Biochemist: The target is a coenzyme Q-binding protein COQ10 START domain-containing protein from Thermococcaceae: MNSKRYNQQEIRAIVKRLKNMQVEFLECKPPRGFSHCVKIAVIIDARVEEVFSLVSNINNHMLFWPKYEFKSENDGKLKKGLIYYTREKGAEKWVKYRIVDFKENYFYSGEMLEEDTFLKKLRYEHYFIPADGMTLSIESVYYSLRYGFLGRILNFFIAERIIKKRLLKAHLKLKEVAEKKSSS

The starting minibinder is: SKIALTKRLLRNLRKYLRFMQRLVAAGIARGDDPADVADNIQDAQFVKRLLAALQVTLDALQREAARRGLN

The predicted pose of the binder on its target:
Amino acid sequence: MNSKRYNQQEIRAIVKRLKNMQVEFLECKPPRGFSHCVKIAVIIDARVEEVFSLVSNINNHMLFWPKYEFKSENDGKLKKGLIYYTREKGAEKWVKYRIVDFKENYFYSGEMLEEDTFLKKLRYEHYFIPADGMTLSIESVYYSLRYGFLGRILNFFIAERIIKKRLLKAHLKLKEVAEKKSSS
Amino acid sequence: SKIALTKRLLRNLRKYLRFMQRLVAAGIARGDDPADVADNIQDAQFVKRLLAALQVTLDALQREAARRGLN
């Protein structure tokens, strides 16, 4: 599988900007088969191994995604082929996901296996890149919406807004937790 | 059809709005951080605005269909 890879020049440019910023939404082009894309980058003053360990079990993701519930078919350790389920807290229906690619202390990728109420499909990729003793965390979310011609309107008013907001909160929380542990 | 898709989206957004309103009420009852409550209120307001816009769209699509049915 050809995972998205960031060259060193691109990484240095992002890190330079993020030394003065906590987080940045990056330019993102959706890959073939998806209509929309959101990409977020955050620099975390902690080692890659420390940051990755915080997300290495899906059952702990509620710490960073407090509006969601998670459950898995196995012990929840991230690995290629892991099946897990997620929903907004209080919702009736679970949405099934699969981890489609994984490399310890480097990245993982998951995809939605079923449509939900608004999303036709979704795939995400989350990279953890060492940078000057810190971690550059980059997540891309690729998605397409249901409802045909109305999908662009739905994205403009709601979907993109919610996805960006929830990604931002999750990544700032990951940064906070990782840096607190590293500084103690 | 466009009418059927619009009706389905409206139905599902109304359902989502009711869910969001329950989240707001529960957050107030628990004494959640006011900023988090306000964030959920804002999201519900965006859903309300989209519902209004889609109702206008549905009305227009229904008028167009009725006009064609008279021909």
């Amino acid at each position: 599988m050809n995972s998205k890879r960031y060259n060193q020049q691109e990484i240095r440019a992002i890190v330079k900007r993020l030394k003065n910023m906590q987080v940045e939404f990056l330019e993102c082009k959706p890959p073939r088969g998806f209509s929309h894309c959101v990409k977020i980058a955050v620099i975390i003053d902690a080692r890659v191994e420390e940051v990755f360990s915080l997300v290495s079990n899906i059952n702990n993701h509620m710490l960073f995604w407090p509006k969601y519930e998670f459950k898995s078919e196995n012990d929840g350790k991230l690995k290629k082929g892991l099946i897990y389920y997620t929903r907004e807290k209080g919702a009736e229906k679970w949405v099934k996901y699969r981890i489609v690619d994984f490399k310890e202390n480097y990245f993982y990728s998951g995809e939605m296996l079923e449509e939900d109420t608004f999303l036709k499909k979704l795939r995400y990729e989350h990279y953890f890149i060492p940078a000057d003793g810190m971690t550059l965390s980059i997540e891309s979310v690729y998605y397409s919406l249901r409802y045909g011609f109305l999908g662009r309107i739905l994205n403009f008013f709601i979907a993109e807004r919610i996805i960006k907001k929830r990604l931002l909160k999750a990544h700032l929380k990951l940064k906070e937790v990782a840096e607190k542990k590293s500084s103690s | 059809s466009k009418i059927a898709l619009t009706k389905r989206l409206l139905r599902n957004l109304r359902k989502y709005l009711r869910f969001m309103q329950r989240l707001v009420a529960a957050g107030i009852a628990r004494g959640d951080d006011p900023a988090d409550v306000a964030d959920n209120i804002q999201d519900a307001q965006f859903v309300k605005r989209l519902l209004a816009a889609l109702q206008v769209t549905l009305d227009a699509l229904q008028r167009e269909a009725a006009r064609r049915g008279l021909n």

Structural biologist: Every structure and binding outcome here is predicted by computation, not measured.

Biochemist: What does F19N/N40E do to the binder?

Structural biologist: It underperforms the start in silico. In helix 1, F19 rests against the target's E88, G90 and A91; asparagine keeps G90 and hydrogen-bonds to the K89 backbone. In helix 2, glutamate touches target K67 without the hydrogen bond N40 makes. Either loss could matter.

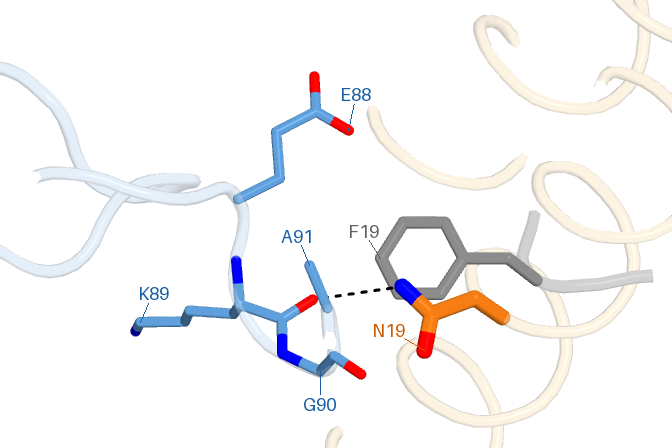
F19N beside target E88, K89, G90 and A91, with the old side chain gray, the new orange and target residues blue. These views use one predicted model apiece and draw its polar contacts as dashes; the text follows the consensus of the predictions, so the two can differ.

Biochemist: What about D43A?

Structural biologist: It is predicted to impair binding severely. D43, in helix 2, forms salt bridges with target R161 and K165, which alanine cannot do. The mutant cannot be placed reliably on the target, suggesting that this charge anchors the binder.

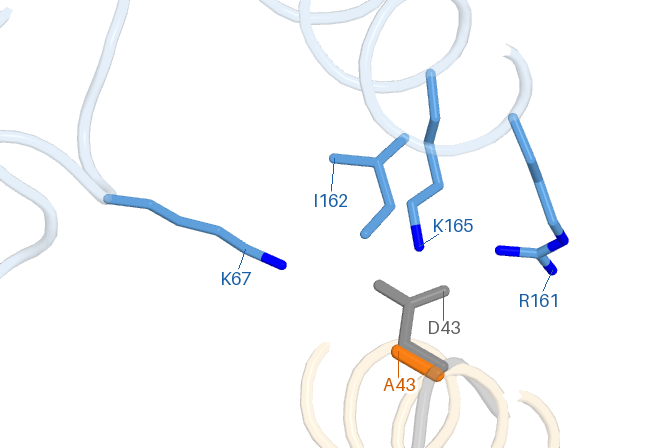
D43A laid onto the earlier pose, near target K67, R161, I162 and K165.

Biochemist: And K2F/D43Q?

Structural biologist: The modelled interface deteriorates sharply. Neutral glutamine replaces those salt bridges with a hydrogen bond to target R166, while position 2 switches from target F149 to L150. The missing charge is again the likely cause, though the mutations come together.

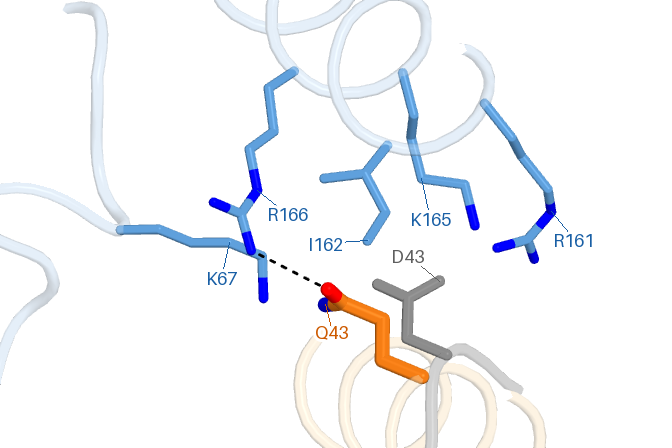
D43Q among target K67, R161, I162, K165 and R166.

Biochemist: How does L23I/R49E fare?

Structural biologist: It outperforms the start in silico and becomes the current lead. R49, in helix 2, has no steady partner, whereas glutamate pairs with target R161 and lies against F157. Either residue at 23 only grazes target K89, so the charge reversal is the more plausible contributor, though it isn't isolated.

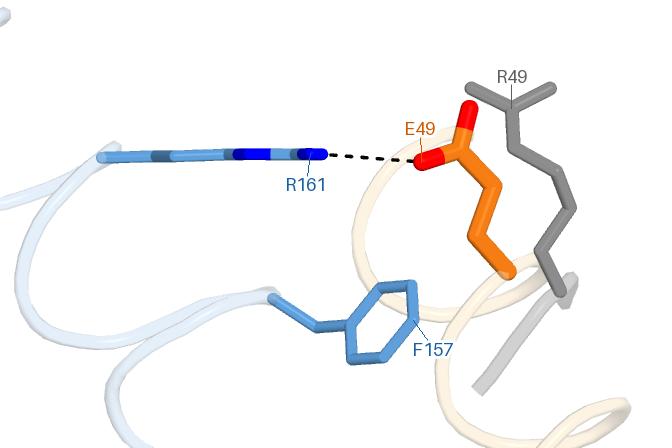
R49E beside target F157 and R161.

Biochemist: What happens with F46W on that background?

Structural biologist: The modelled interface improves, and W46 joins the current lead. F46, in helix 2, contacts target R161 and I162; tryptophan keeps both and also reaches K165. Its larger ring probably covers more of the hydrocarbon stems of those basic side chains.

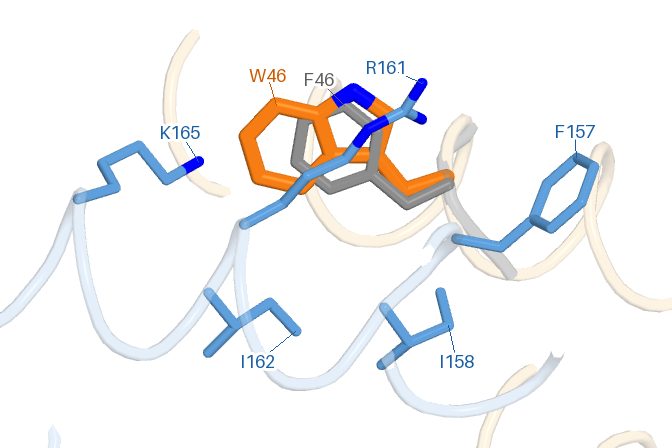
F46W near target F157, I158, R161, I162 and K165.

Biochemist: And D39I?

Structural biologist: That is a far poorer predicted binder. D39, in helix 2, forms salt bridges with target K67, K165 and K169, plus a backbone hydrogen bond with K165. Isoleucine merely brushes K67 and K165, apparently leaving the lysine cluster short of a countercharge.

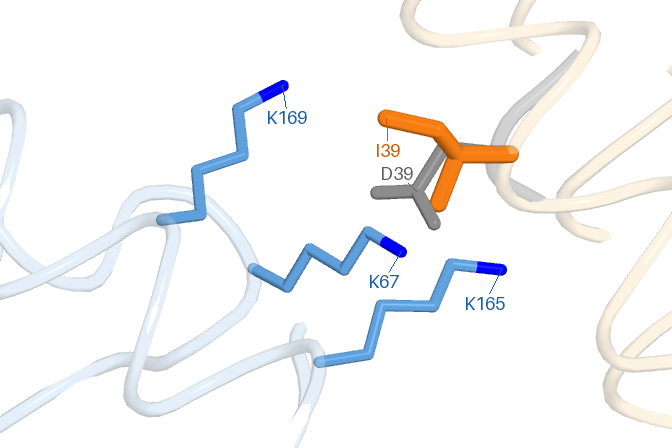
D39I among target K67, K165 and K169.

Biochemist: What does L13Y/L50V give?

Structural biologist: It underperforms the current lead in silico. Tyrosine in helix 1 keeps target F118 and adds L154 and I158, while valine in helix 2 loses target I153. The binder's L9 and N12 also lose hold of target F118, so the new packing may come at its neighbours' expense.

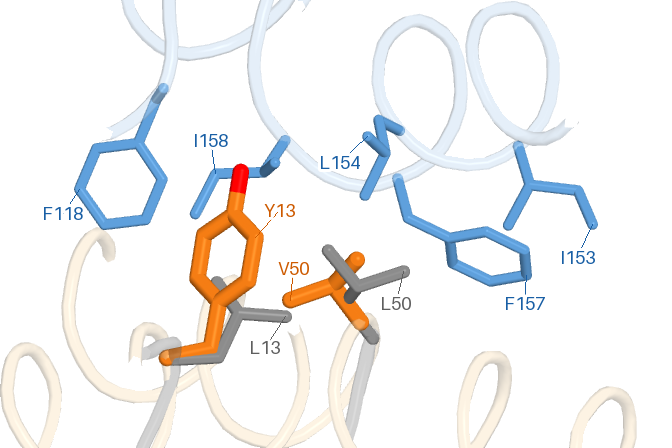
L13Y/L50V with target F118, I153, L154, F157 and I158.

Biochemist: How about L9F/N12W?

Structural biologist: This pair is predicted to be very damaging. In helix 1, L9 nestles against target F118, Y147 and L150, and N12 hydrogen-bonds to Y147. In the mutant the binder shifts, both positions lose F118, and the hydrogen bond disappears. The rings may together be too bulky beside these target loops.

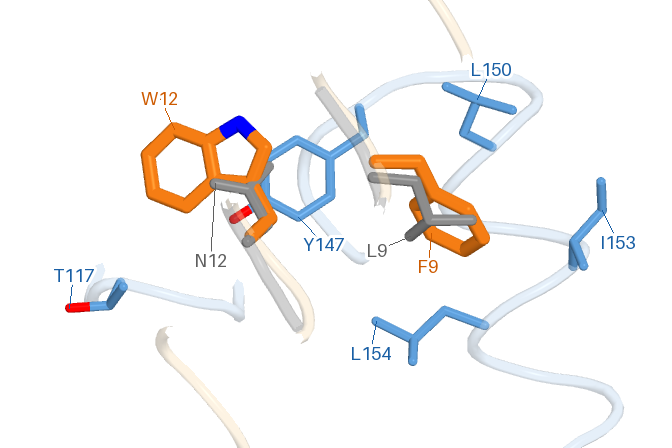
L9F/N12W near target T117, Y147, L150, I153 and L154, with the old binder laid onto the new pose.

Biochemist: And M20L/L50G?

Structural biologist: It is a better predicted binder, and both mutations enter the current lead. Position 20 gives up a faint contact with target I162, and glycine sheds most of L50's packing against target I153, L154, F157 and I158. However, binder L13 now reaches L154 and I158, and binder L54 reaches I153. Less bulk may let the helices settle differently, but the contacts don't fully explain the gain.

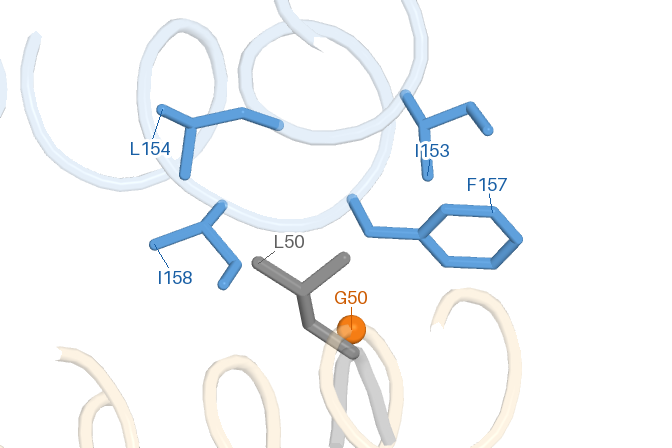
L50G opposite target I153, L154, F157 and I158.

Biochemist: What is the effect of D43E?

Structural biologist: It is predicted to be tolerated, without gain, so D43 stays. In the current lead, aspartate pairs with target K67, K165 and R166; glutamate keeps K67 and R166. Alongside the alanine and glutamine mutants, this suggests that charge matters more than length.

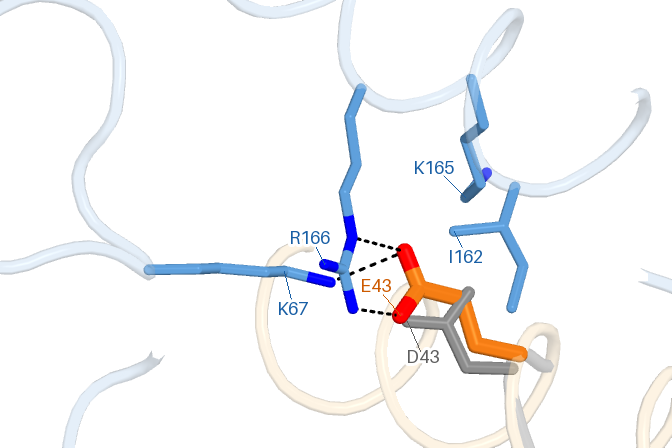
D43E among target K67, I162, K165 and R166.

Biochemist: What about K2G?

Structural biologist: Predicted binding hardly changes, and the current lead stands. Near the start of helix 1, lysine leans on target F149, while glycine only skims L150. That lysine contact seems dispensable.

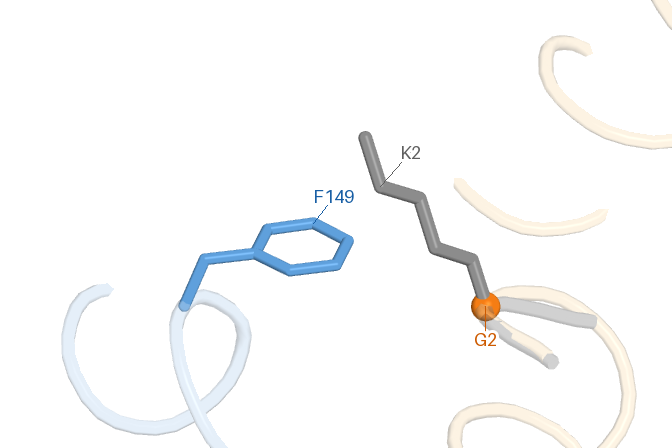
K2G beside target F149.

Biochemist: And R8E/F19K?

Structural biologist: It performs about the same in silico and isn't kept. E8 gains a salt bridge to target R146 and firmer contact with Y147, while K19 loses most of the ring's packing on target E88, G90 and A91. These helix 1 changes may cancel, or both may matter little.

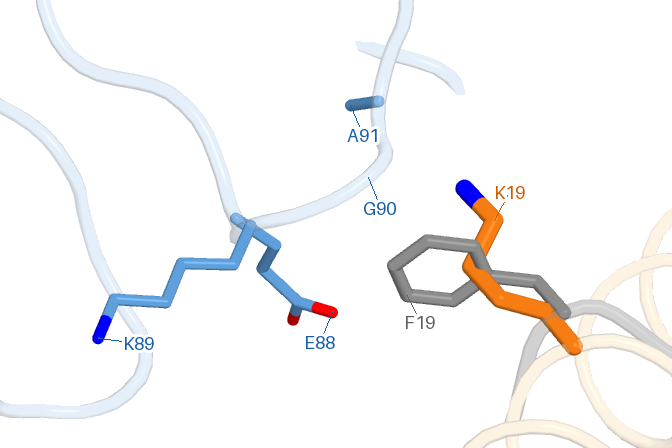
F19K near target E88, K89, G90 and A91.

Biochemist: How does R8I/V47I compare?

Structural biologist: The modelled interface is no better or worse, so neither is retained. Position 8 still only grazes target Y147, and isoleucine at 47, in helix 2, meets target I158 just as valine does.

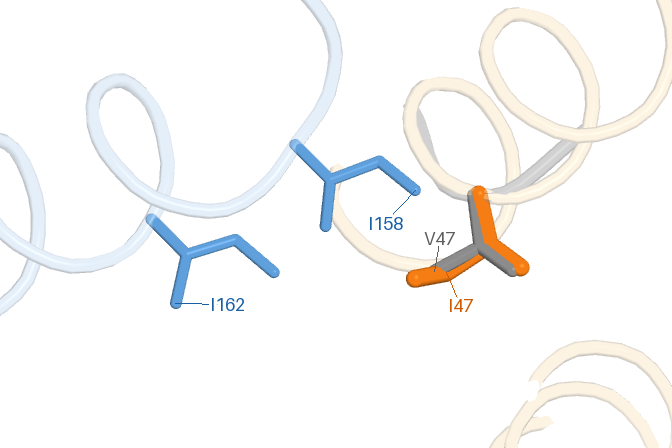
V47I beside target I158 and I162.

Biochemist: And R8A alone?

Structural biologist: It is predicted to be neutral, leaving the current lead in place. Alanine, like arginine, makes only glancing contact with target Y147, so this side chain appears to contribute little.

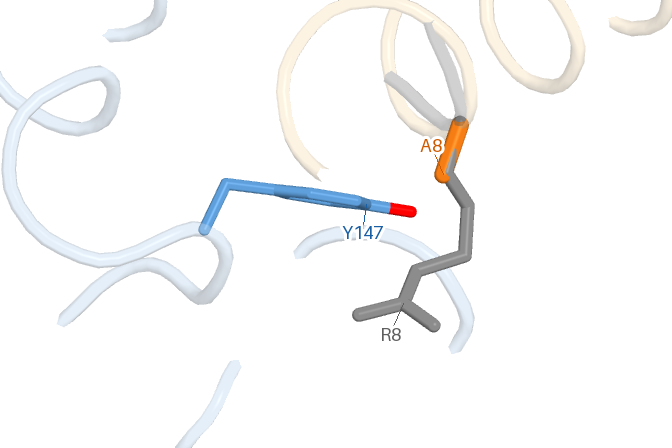
R8A beside target Y147.

Biochemist: What does V47W/G50Y do?

Structural biologist: It is predicted to impair binding greatly. Tryptophan extends beyond target I158 to F118, L154 and I162, and tyrosine adds packing and a hydrogen bond to the target's L150 backbone. Yet binder L13 loses target L154 and I158, and binder K2 loses F149. The rings may wedge helix 1 away.

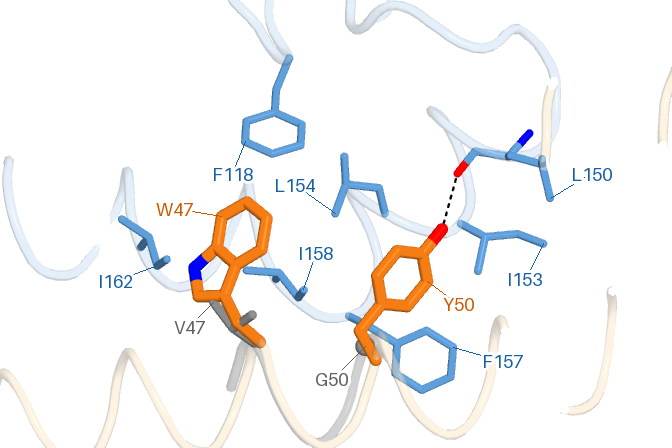
V47W/G50Y with target F118, L150, I153, L154, F157, I158 and I162.

Biochemist: How about D36L/T57I?

Structural biologist: It roughly matches the current lead in silico and isn't adopted. In helix 2, position 36 trades a marginal contact with target K169 for packing on K67, and isoleucine at 57 firms up a light touch on target I153. These peripheral contacts seem to add little.

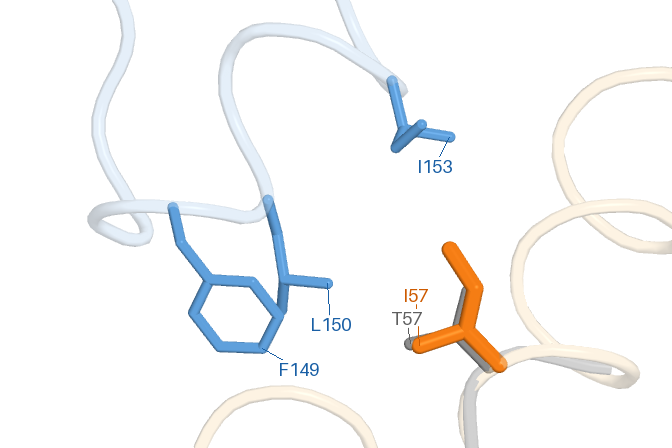
T57I near target F149, L150 and I153.

Biochemist: Which design ranks highest overall?

Structural biologist: M20L/L23I/F46W/R49E/L50G, a far better predicted binder than the start, with a confidently modelled interface. Its sequence is: SKIALTKRLLRNLRKYLRFLQRIVAAGIARGDDPADVADNIQDAQWVKEGLAALQVTLDALQREAARRGLN

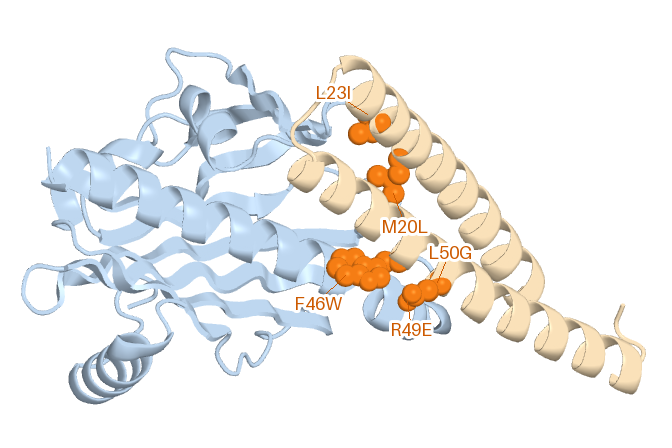
The final complex, with the target pale blue, the binder pale orange and side chains that differ from the start as orange spheres.

Biochemist: So what does this target want from a binder?

Structural biologist: The predictions favor acidic side chains along helix 2 facing the target's basic patch: D39 for K67, K165 and K169, aspartate or glutamate at 43, and probably E49 for R161. They also prefer tryptophan to phenylalanine at 46, lying across that patch.

On helix 1, they favor keeping L9, N12 and L13 around target F118 and Y147, with the aromatic Y16 and F19 beside target E88. Opposite the target's hydrophobic helix, modest size appears to suit the binder: valine or isoleucine at 47 and glycine at 50, although that evidence comes from paired mutations. Binder positions 2 and 8 look permissive.

They disfavor removing the charge at 39 or 43, and adding pairs of large rings at 9 and 12 or at 47 and 50, where new contacts come with the loss of existing ones.